# Binder design against pyrroline-5-carboxylate reductase

The target is pyrroline-5-carboxylate reductase.

Target sequence: MPNIASTVDEGATALSFGEFVSEEQQRIAISIFEAVGEVVVVAEEQLDAVTGLSGSGPAYIYMVIEALIDGGVKMGLSRDIASKLAIQTVLGSAKLVKESGLHPAILRDQVTTPGGTAINAIHELESHGLRSMLINAVATATRRSEELSKVISMS

Starting binder sequence: HHYNLRLPIKHRQGGGLIRVEFEQEVETKANVILVLQRLLARARAAGPPSNPDVAWFVALFREMIRAAREATDDPDEVQRRLDRVAERFA

Modelled complex:
Amino acid sequence: MPNIASTVDEGATALSFGEFVSEEQQRIAISIFEAVGEVVVVAEEQLDAVTGLSGSGPAYIYMVIEALIDGGVKMGLSRDIASKLAIQTVLGSAKLVKESGLHPAILRDQVTTPGGTAINAIHELESHGLRSMLINAVATATRRSEELSKVISMS
Amino acid sequence: HHYNLRLPIKHRQGGGLIRVEFEQEVETKANVILVLQRLLARARAAGPPSNPDVAWFVALFREMIRAAREATDDPDEVQRRLDRVAERFA
């Protein structure tokens, strides 16, 4: 059964519950935000990390999609074709991770054949520190969120 | 035309604090309003209107819907108006 969020948009909610929040209050909040997407419960001090990951994360993904499109164009695809393929690649890969429940490393290995195109491209990405760039982007956005929280609380 | 809808909600009731960080990528202002309407409908269904937590969320989402409807079709203005409502309710 499709829902509106699953066809175009899907919301992400992080909730934190202070010491005196009752189980009933928690249940009410969770049930409300489940209507618009995924809900996670985190400690209050983790909320800035949530911002750095999923609040800012769409920007990182839009940059990835643009780069893949440009890669396709560089190698001779029209921009229209490269766009459709890049968007579907990201969408389908994310859906497979979510629906399979498998660790992404396993799924990556399953598309990697001996001496094939995937392993060569992965090696190129590893030589440029792809993982480090994304880890640090999340950290940078988290620290900025912490700074902004302090400014708001002081004013 | 693209809306990065954020709802930074702080709900205080009975000495307890619930913090909400919601985000959703949304294509149009009409879809922003639809998301808020779904939240409102679910808040109404979460319990009786005499429950102060239910009443608070219902009031919040009603005001956010009003604010979004009054805004022009500008994502920054929509978000600023929603932030002001969230701040007023905090």

All structures and binding outcomes here are computed predictions, not measurements.

## Trial 1: Gly15Ser and Glu27Ala

Both mutations fall in binder loops. Gly15 only grazes target Phe20, and Glu27 has no lasting contact with the target.

The pair has a neutral influence on predicted binding, so the starting design stays. Ser15 rests against Phe20 and Ala27 remains uninvolved. Binder Gln13 loses its backbone hydrogen bond to target Gln25, which may offset the new contact.

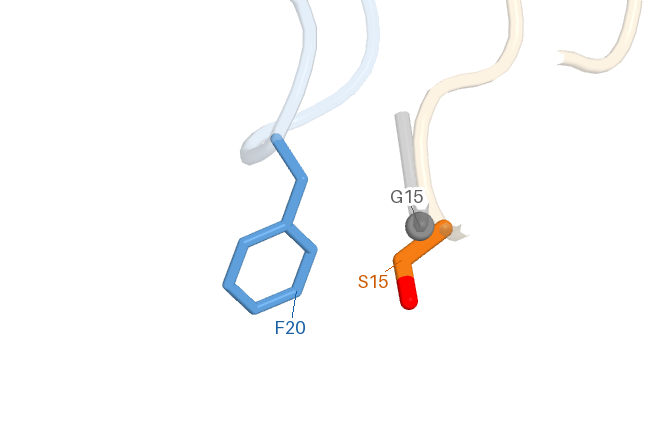
Gly15Ser beside target Phe20, with the old side chain in gray, the new one in orange and the target in blue. Throughout, dashed lines are the polar contacts of just the one model drawn; the text goes by what most predictions agree on, which may be fewer bonds.

## Trial 2: Glu21Gln and Arg38Phe

Glu21, in the binder's second strand, pairs backbone to backbone with target Ala14. Arg38, in its first helix, lies against target Val36.

In predicted binding this is neither a gain nor a loss, and neither mutation is kept. Gln21 holds the pairing, touches target Leu47 and hydrogen bonds to Thr51, while Phe38 adds target Val8 and Ala35. The extra contacts bring no evident benefit.

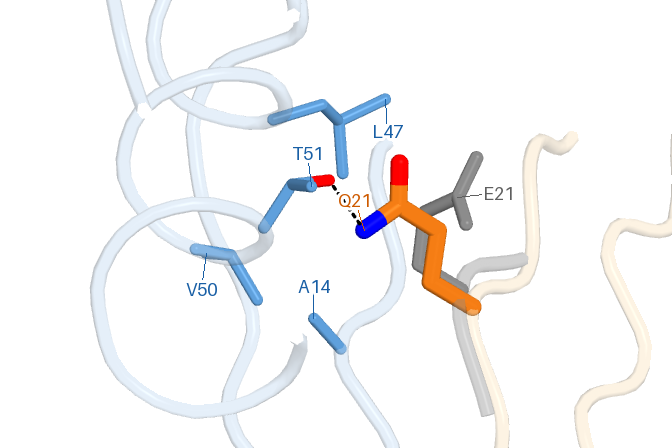
Glu21Gln with target Ala14, Leu47, Val50 and Thr51.

## Trial 3: Arg19Lys and Leu39Phe

Binder Arg19, in the second strand, pairs with the backbone of target Ser16, touches Leu47 and forms a salt bridge with Glu44. Binder Leu39, in the first helix, sits on target Ile32, Phe33 and Val36.

In a word, the prediction is neutral, and the starting design stands. Lys19 preserves the salt bridge, and Phe39 covers the same hydrophobic patch plus target Ala35. Each probably does much the same job as its predecessor.

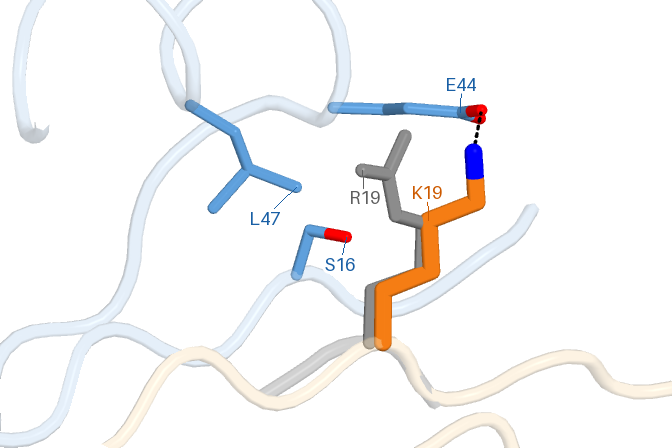
Arg19Lys with target Ser16, Glu44 and Leu47.

## Trial 4: Gln13Pro and Arg19Thr

Gln13, in the binder's first strand, makes a backbone hydrogen bond to target Gln25. Arg19 supplies the charge opposite target Glu44.

The computed verdict is an equivalent binder, which is not carried forward. Pro13 leans on Gln25, and Thr19 trades the salt bridge for a hydrogen bond to Glu44 while keeping its backbone pairing. A positive charge here appears dispensable.

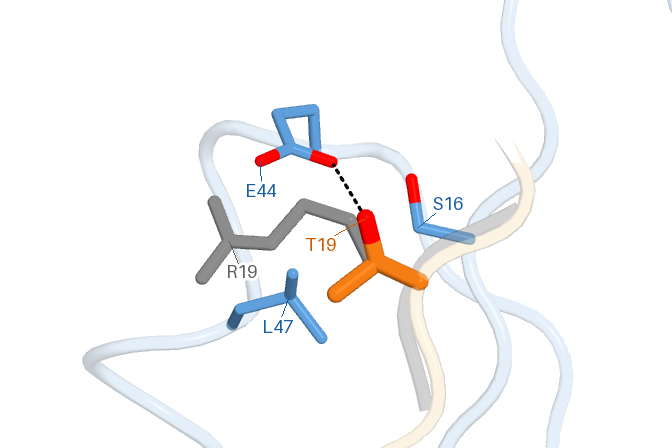
Arg19Thr with target Ser16, Glu44 and Leu47.

## Trial 5: Glu27Asp and Arg38Gln

Binder loop residue Glu27 has no regular partner on the target, while Arg38 contacts target Val36.

These mutations leave predicted binding about where it is and are dropped. Asp27 also finds no partner, and Gln38 touches target Val8 as well as Val36. With arginine, phenylalanine and glutamine all reaching Val36, position 38 seems permissive.

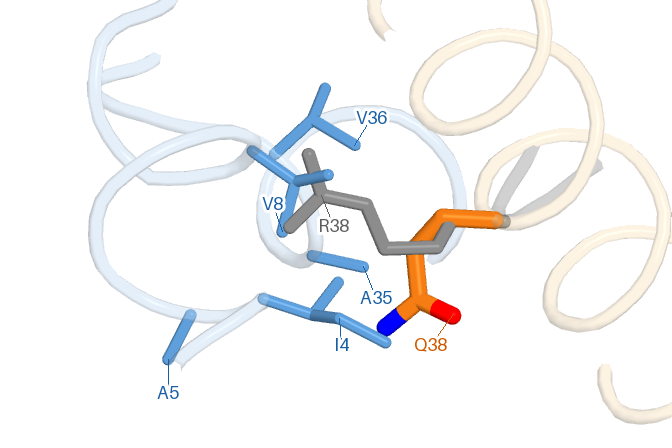
Arg38Gln with target Ile4, Ala5, Val8, Ala35 and Val36.

## Trial 6: Gln13His and Glu25Gln

Binder Gln13 has its backbone hydrogen bond to target Gln25. Binder Glu25, in the second strand, lies against target Pro58 and hydrogen bonds to Tyr62.

Modelled binding is level with the best design so far, which stays. His13 hydrogen bonds to target Gln25, and the binder's new Gln25 retains both partners. An amide can bond to a tyrosine hydroxyl much as a carboxylate does, which may explain the tolerance.

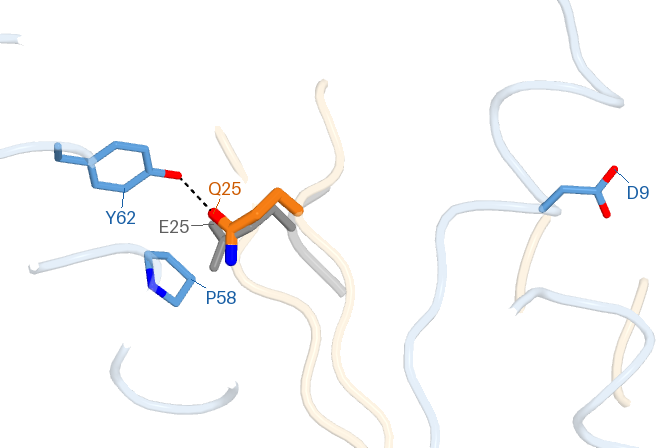
Glu25Gln with target Asp9, Pro58 and Tyr62.

## Trial 7: Arg19Leu and Asp53Gln

Binder Arg19 lies along target Glu44 and Leu47. Asp53, in the binder's second helix, hydrogen bonds to target Gln25.

The predicted effect, in short, is neutral, and neither mutation is retained. Leu19 gives up the salt bridge but keeps the packing and backbone pairing. Gln53 bonds to the backbone of target Gln25 and reaches Ile28. Every residue tried at binder position 19 pairs with target Ser16 and touches Leu47, which likely matters more than charge.

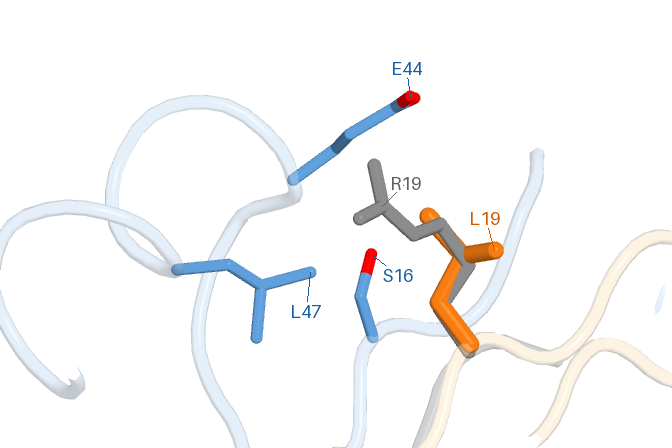
Arg19Leu with target Ser16, Glu44 and Leu47.

## Trial 8: Glu21Leu and Glu23Gln

These glutamates in the binder's second strand pair with the backbones of target Ala14 and Ala12, respectively. Glu23 also touches target Gly55 and hydrogen bonds to its backbone.

The predicted verdict is an improved binder, and it becomes the best design so far. Both pairings persist. Leu21 settles against target Val50 and Thr51, and Gln23 stays on Gly55 without the hydrogen bond. This largely uncharged helical surface plausibly prefers neutral side chains to carboxylates, which are costly to remove from water, though neither mutation can be credited alone.

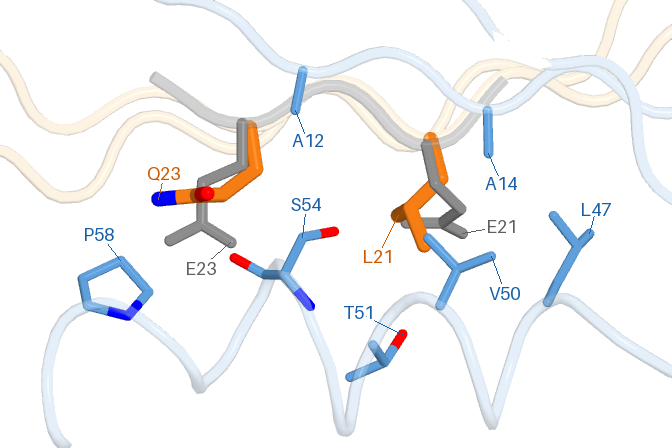
Glu21Leu and Glu23Gln with target Ala12, Ala14, Leu47, Val50, Thr51, Ser54 and Pro58.

## Trial 9: Ile18Lys and Ala43Glu

Ile18, in the binder's second strand, nestles among target Phe17, Val21, Gln25 and Ala29. Ala43, in its first helix, touches target Ile32.

Together the mutations strongly disfavor predicted binding and are discarded. The modelled complex is too uncertain for new contacts to be read. Both place a charge against mostly hydrophobic surface, a likely cause, but their shares cannot be separated.

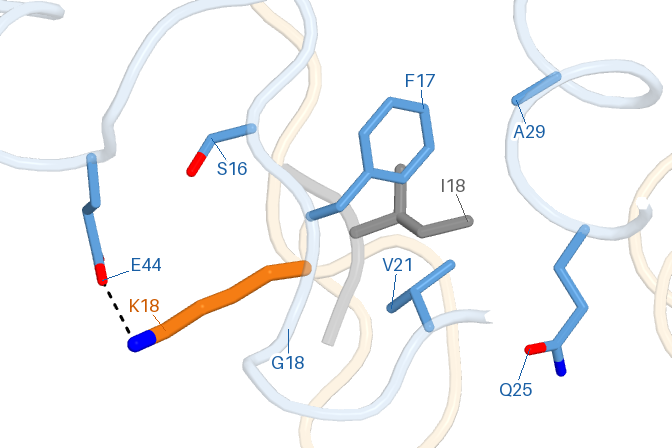
Ile18Lys with target residues including Phe17, Val21, Gln25 and Ala29.

## Trial 10: Gln13Met and Leu34Met

Binder Gln13 still makes its backbone hydrogen bond to target Gln25. Leu34, in the binder's first helix, touches target Ile4.

Predicted binding neither rises nor falls appreciably, so the trial 8 design stays. Each methionine reproduces the earlier contact, probably because a backbone bond needs no particular side chain and methionine resembles leucine.

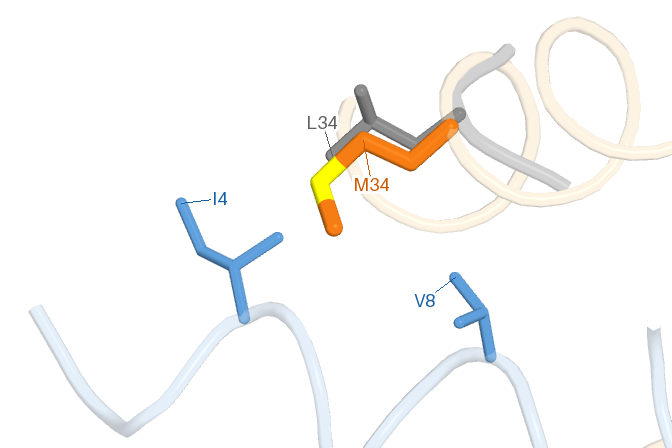
Leu34Met with target Ile4 and Val8.

## Trial 11: Phe22His and Gln23Phe

In the binder's second strand, Phe22 contacts target Gly11, Phe33 and Val36. Its neighbor Gln23 pairs with target Ala12 and touches Gly55.

In a word, the prediction is better, and both mutations join Leu21 in the best design so far. His22 loses target Phe33 but gains a hydrogen bond to Thr13. Phe23 keeps the pairing and spreads over target Val50, Thr51, Ser54 and Gly55, while binder Leu21 loses its contact with Val50. The small serine and glycine probably leave room for a ring to lie against the helix, although the histidine's bond may also contribute.

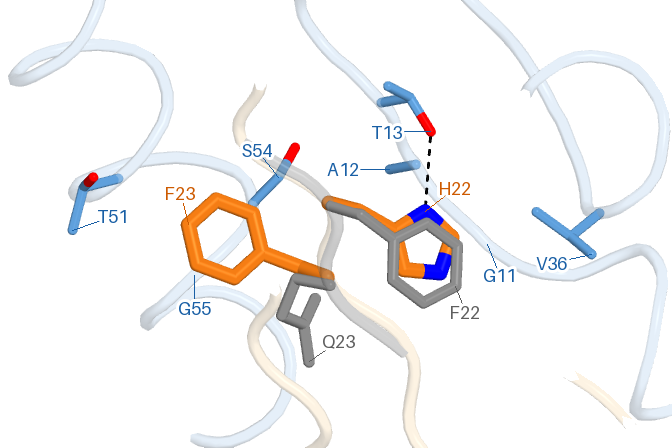
Phe22His and Gln23Phe with target Gly11, Ala12, Thr13, Val36, Thr51, Ser54 and Gly55.

## Trial 12: Leu17Lys and Ile18Tyr

Leu17, in the binder's second strand, pairs with the backbone of target Gly18. Ile18 contacts target Phe17, Val21, Gln25 and Ala29.

The variant is computed to be an equivalent binder and is set aside. Lys17 maintains the pairing, and Tyr18 keeps all those contacts except Gln25. Read alongside trial 9, this suggests that position 18 accepts a larger side chain if it is mostly nonpolar.

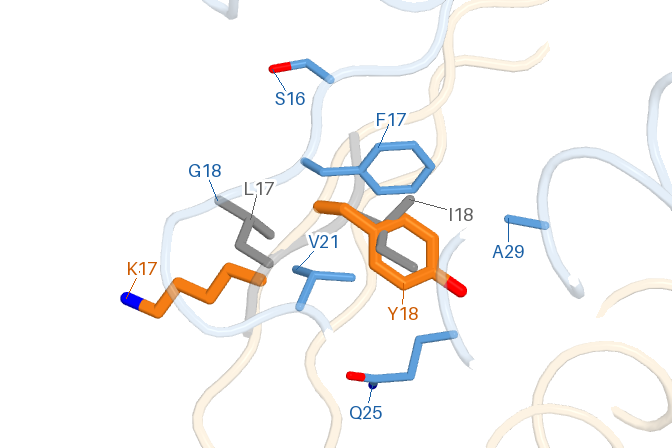
Leu17Lys and Ile18Tyr with target Ser16, Phe17, Gly18, Val21, Gln25 and Ala29.

## Trial 13: Arg6Gln and Leu39Met

Arg6, in the binder's first strand, only brushes target Thr51 and Gly55. Binder Leu39 covers target Ile32, Phe33 and Val36.

The mutations have little influence on predicted binding and are not kept. Gln6 remains marginal, near Gly55, and Met39 covers the same patch as leucine. As phenylalanine also fits, position 39 seems to accommodate hydrophobic side chains of several shapes.

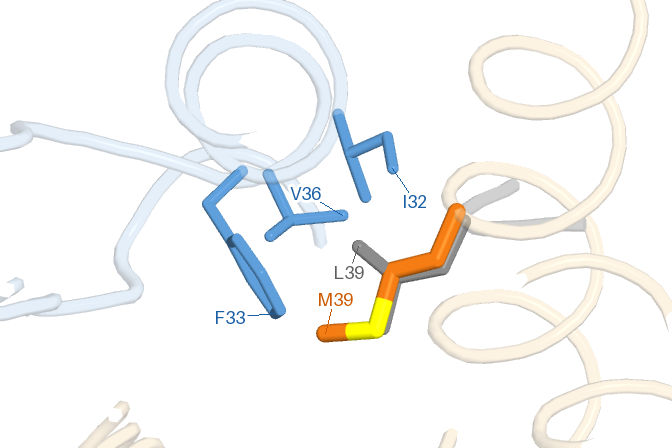
Leu39Met with target Ile32, Phe33 and Val36.

## Trial 14: Val20Tyr and Leu21Lys

Val20, midway along the binder's second strand, sits against target Leu15 and Phe33. Leu21 pairs with target Ala14 and now touches Leu47.

In predicted binding this is a step backward from the best design so far, which stays. Tyr20 adds target Ala29 and Lys21 adds a hydrogen bond to target Thr51. However, binder Ile9 loses target Phe33, and binder Gln13 and Ile18 both lose target Gln25. The bulky tyrosine may displace its neighbors, or a charge may suit position 21 poorly, as trial 8 also suggests.

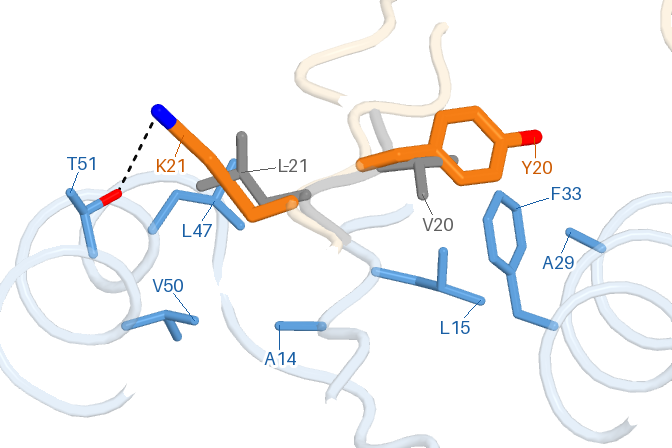
Val20Tyr and Leu21Lys with target Ala14, Leu15, Ala29, Phe33, Leu47, Val50 and Thr51.

## Trial 15: Arg42Asn and Asp53Thr

Arg42, in the binder's first helix, hydrogen bonds to the backbone of target Ser31 and lies across Ser31, Ile32 and Ala35. Binder Asp53 touches and hydrogen bonds to target Gln25.

Summed up in a word, the prediction is neutral, and the pair is left out. Asn42 and Thr53 each preserve the hydrogen bond with less packing, so compact polar residues seem sufficient here.

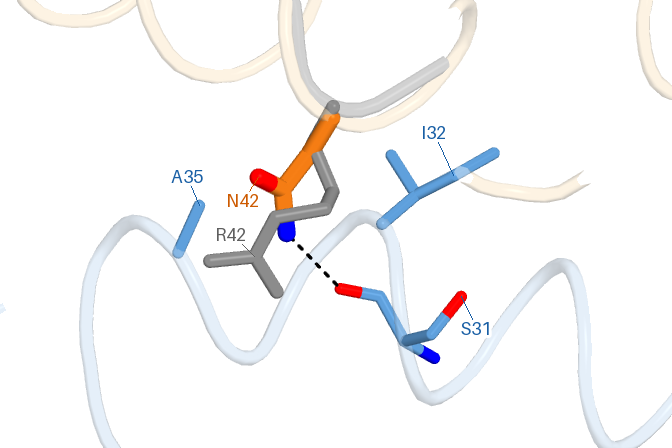
Arg42Asn with target Ser31, Ile32 and Ala35.

## The final design

The best design overall comes from trial 11. It differs from the start by Glu21Leu, Phe22His and Glu23Phe, and is predicted to bind far better, with a confidently modelled interface.

Final binder sequence: HHYNLRLPIKHRQGGGLIRVLHFQEVETKANVILVLQRLLARARAAGPPSNPDVAWFVALFREMIRAAREATDDPDEVQRRLDRVAERFA

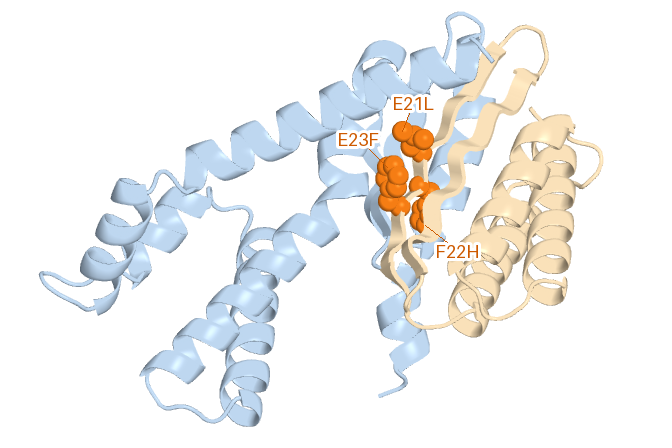
The final complex, with the target in pale blue, the binder in pale orange and the side chains that differ from the start as orange spheres.

## What this target wants from a binder

The predictions favor a binder strand whose positions 17, 19, 21 and 23 pair with the backbones of target Gly18, Ser16, Ala14 and Ala12. Both gains arise on this strand, each from a double mutation. The favored combination is leucine at 21 against target Leu47, histidine at 22 bonding to target Thr13, and phenylalanine at 23 over the target helix from Val50 to Gly55.

The modelled interface also rests on mostly nonpolar side chains: isoleucine or tyrosine at binder position 18, valine at 20, and binder Leu39, Ala43, Phe57 and Phe61 around target Ile32 and Phe33. Polar residues at binder positions 25, 42 and 53 supply hydrogen bonds without needing a charge, and positions 13, 19, 27 and 38 tolerate varied replacements.

The predictions argue against charges at binder positions 18, 21 and 43 and extra bulk at 20, although each warning comes from paired mutations. Extra contacts alone do not ensure better predicted binding.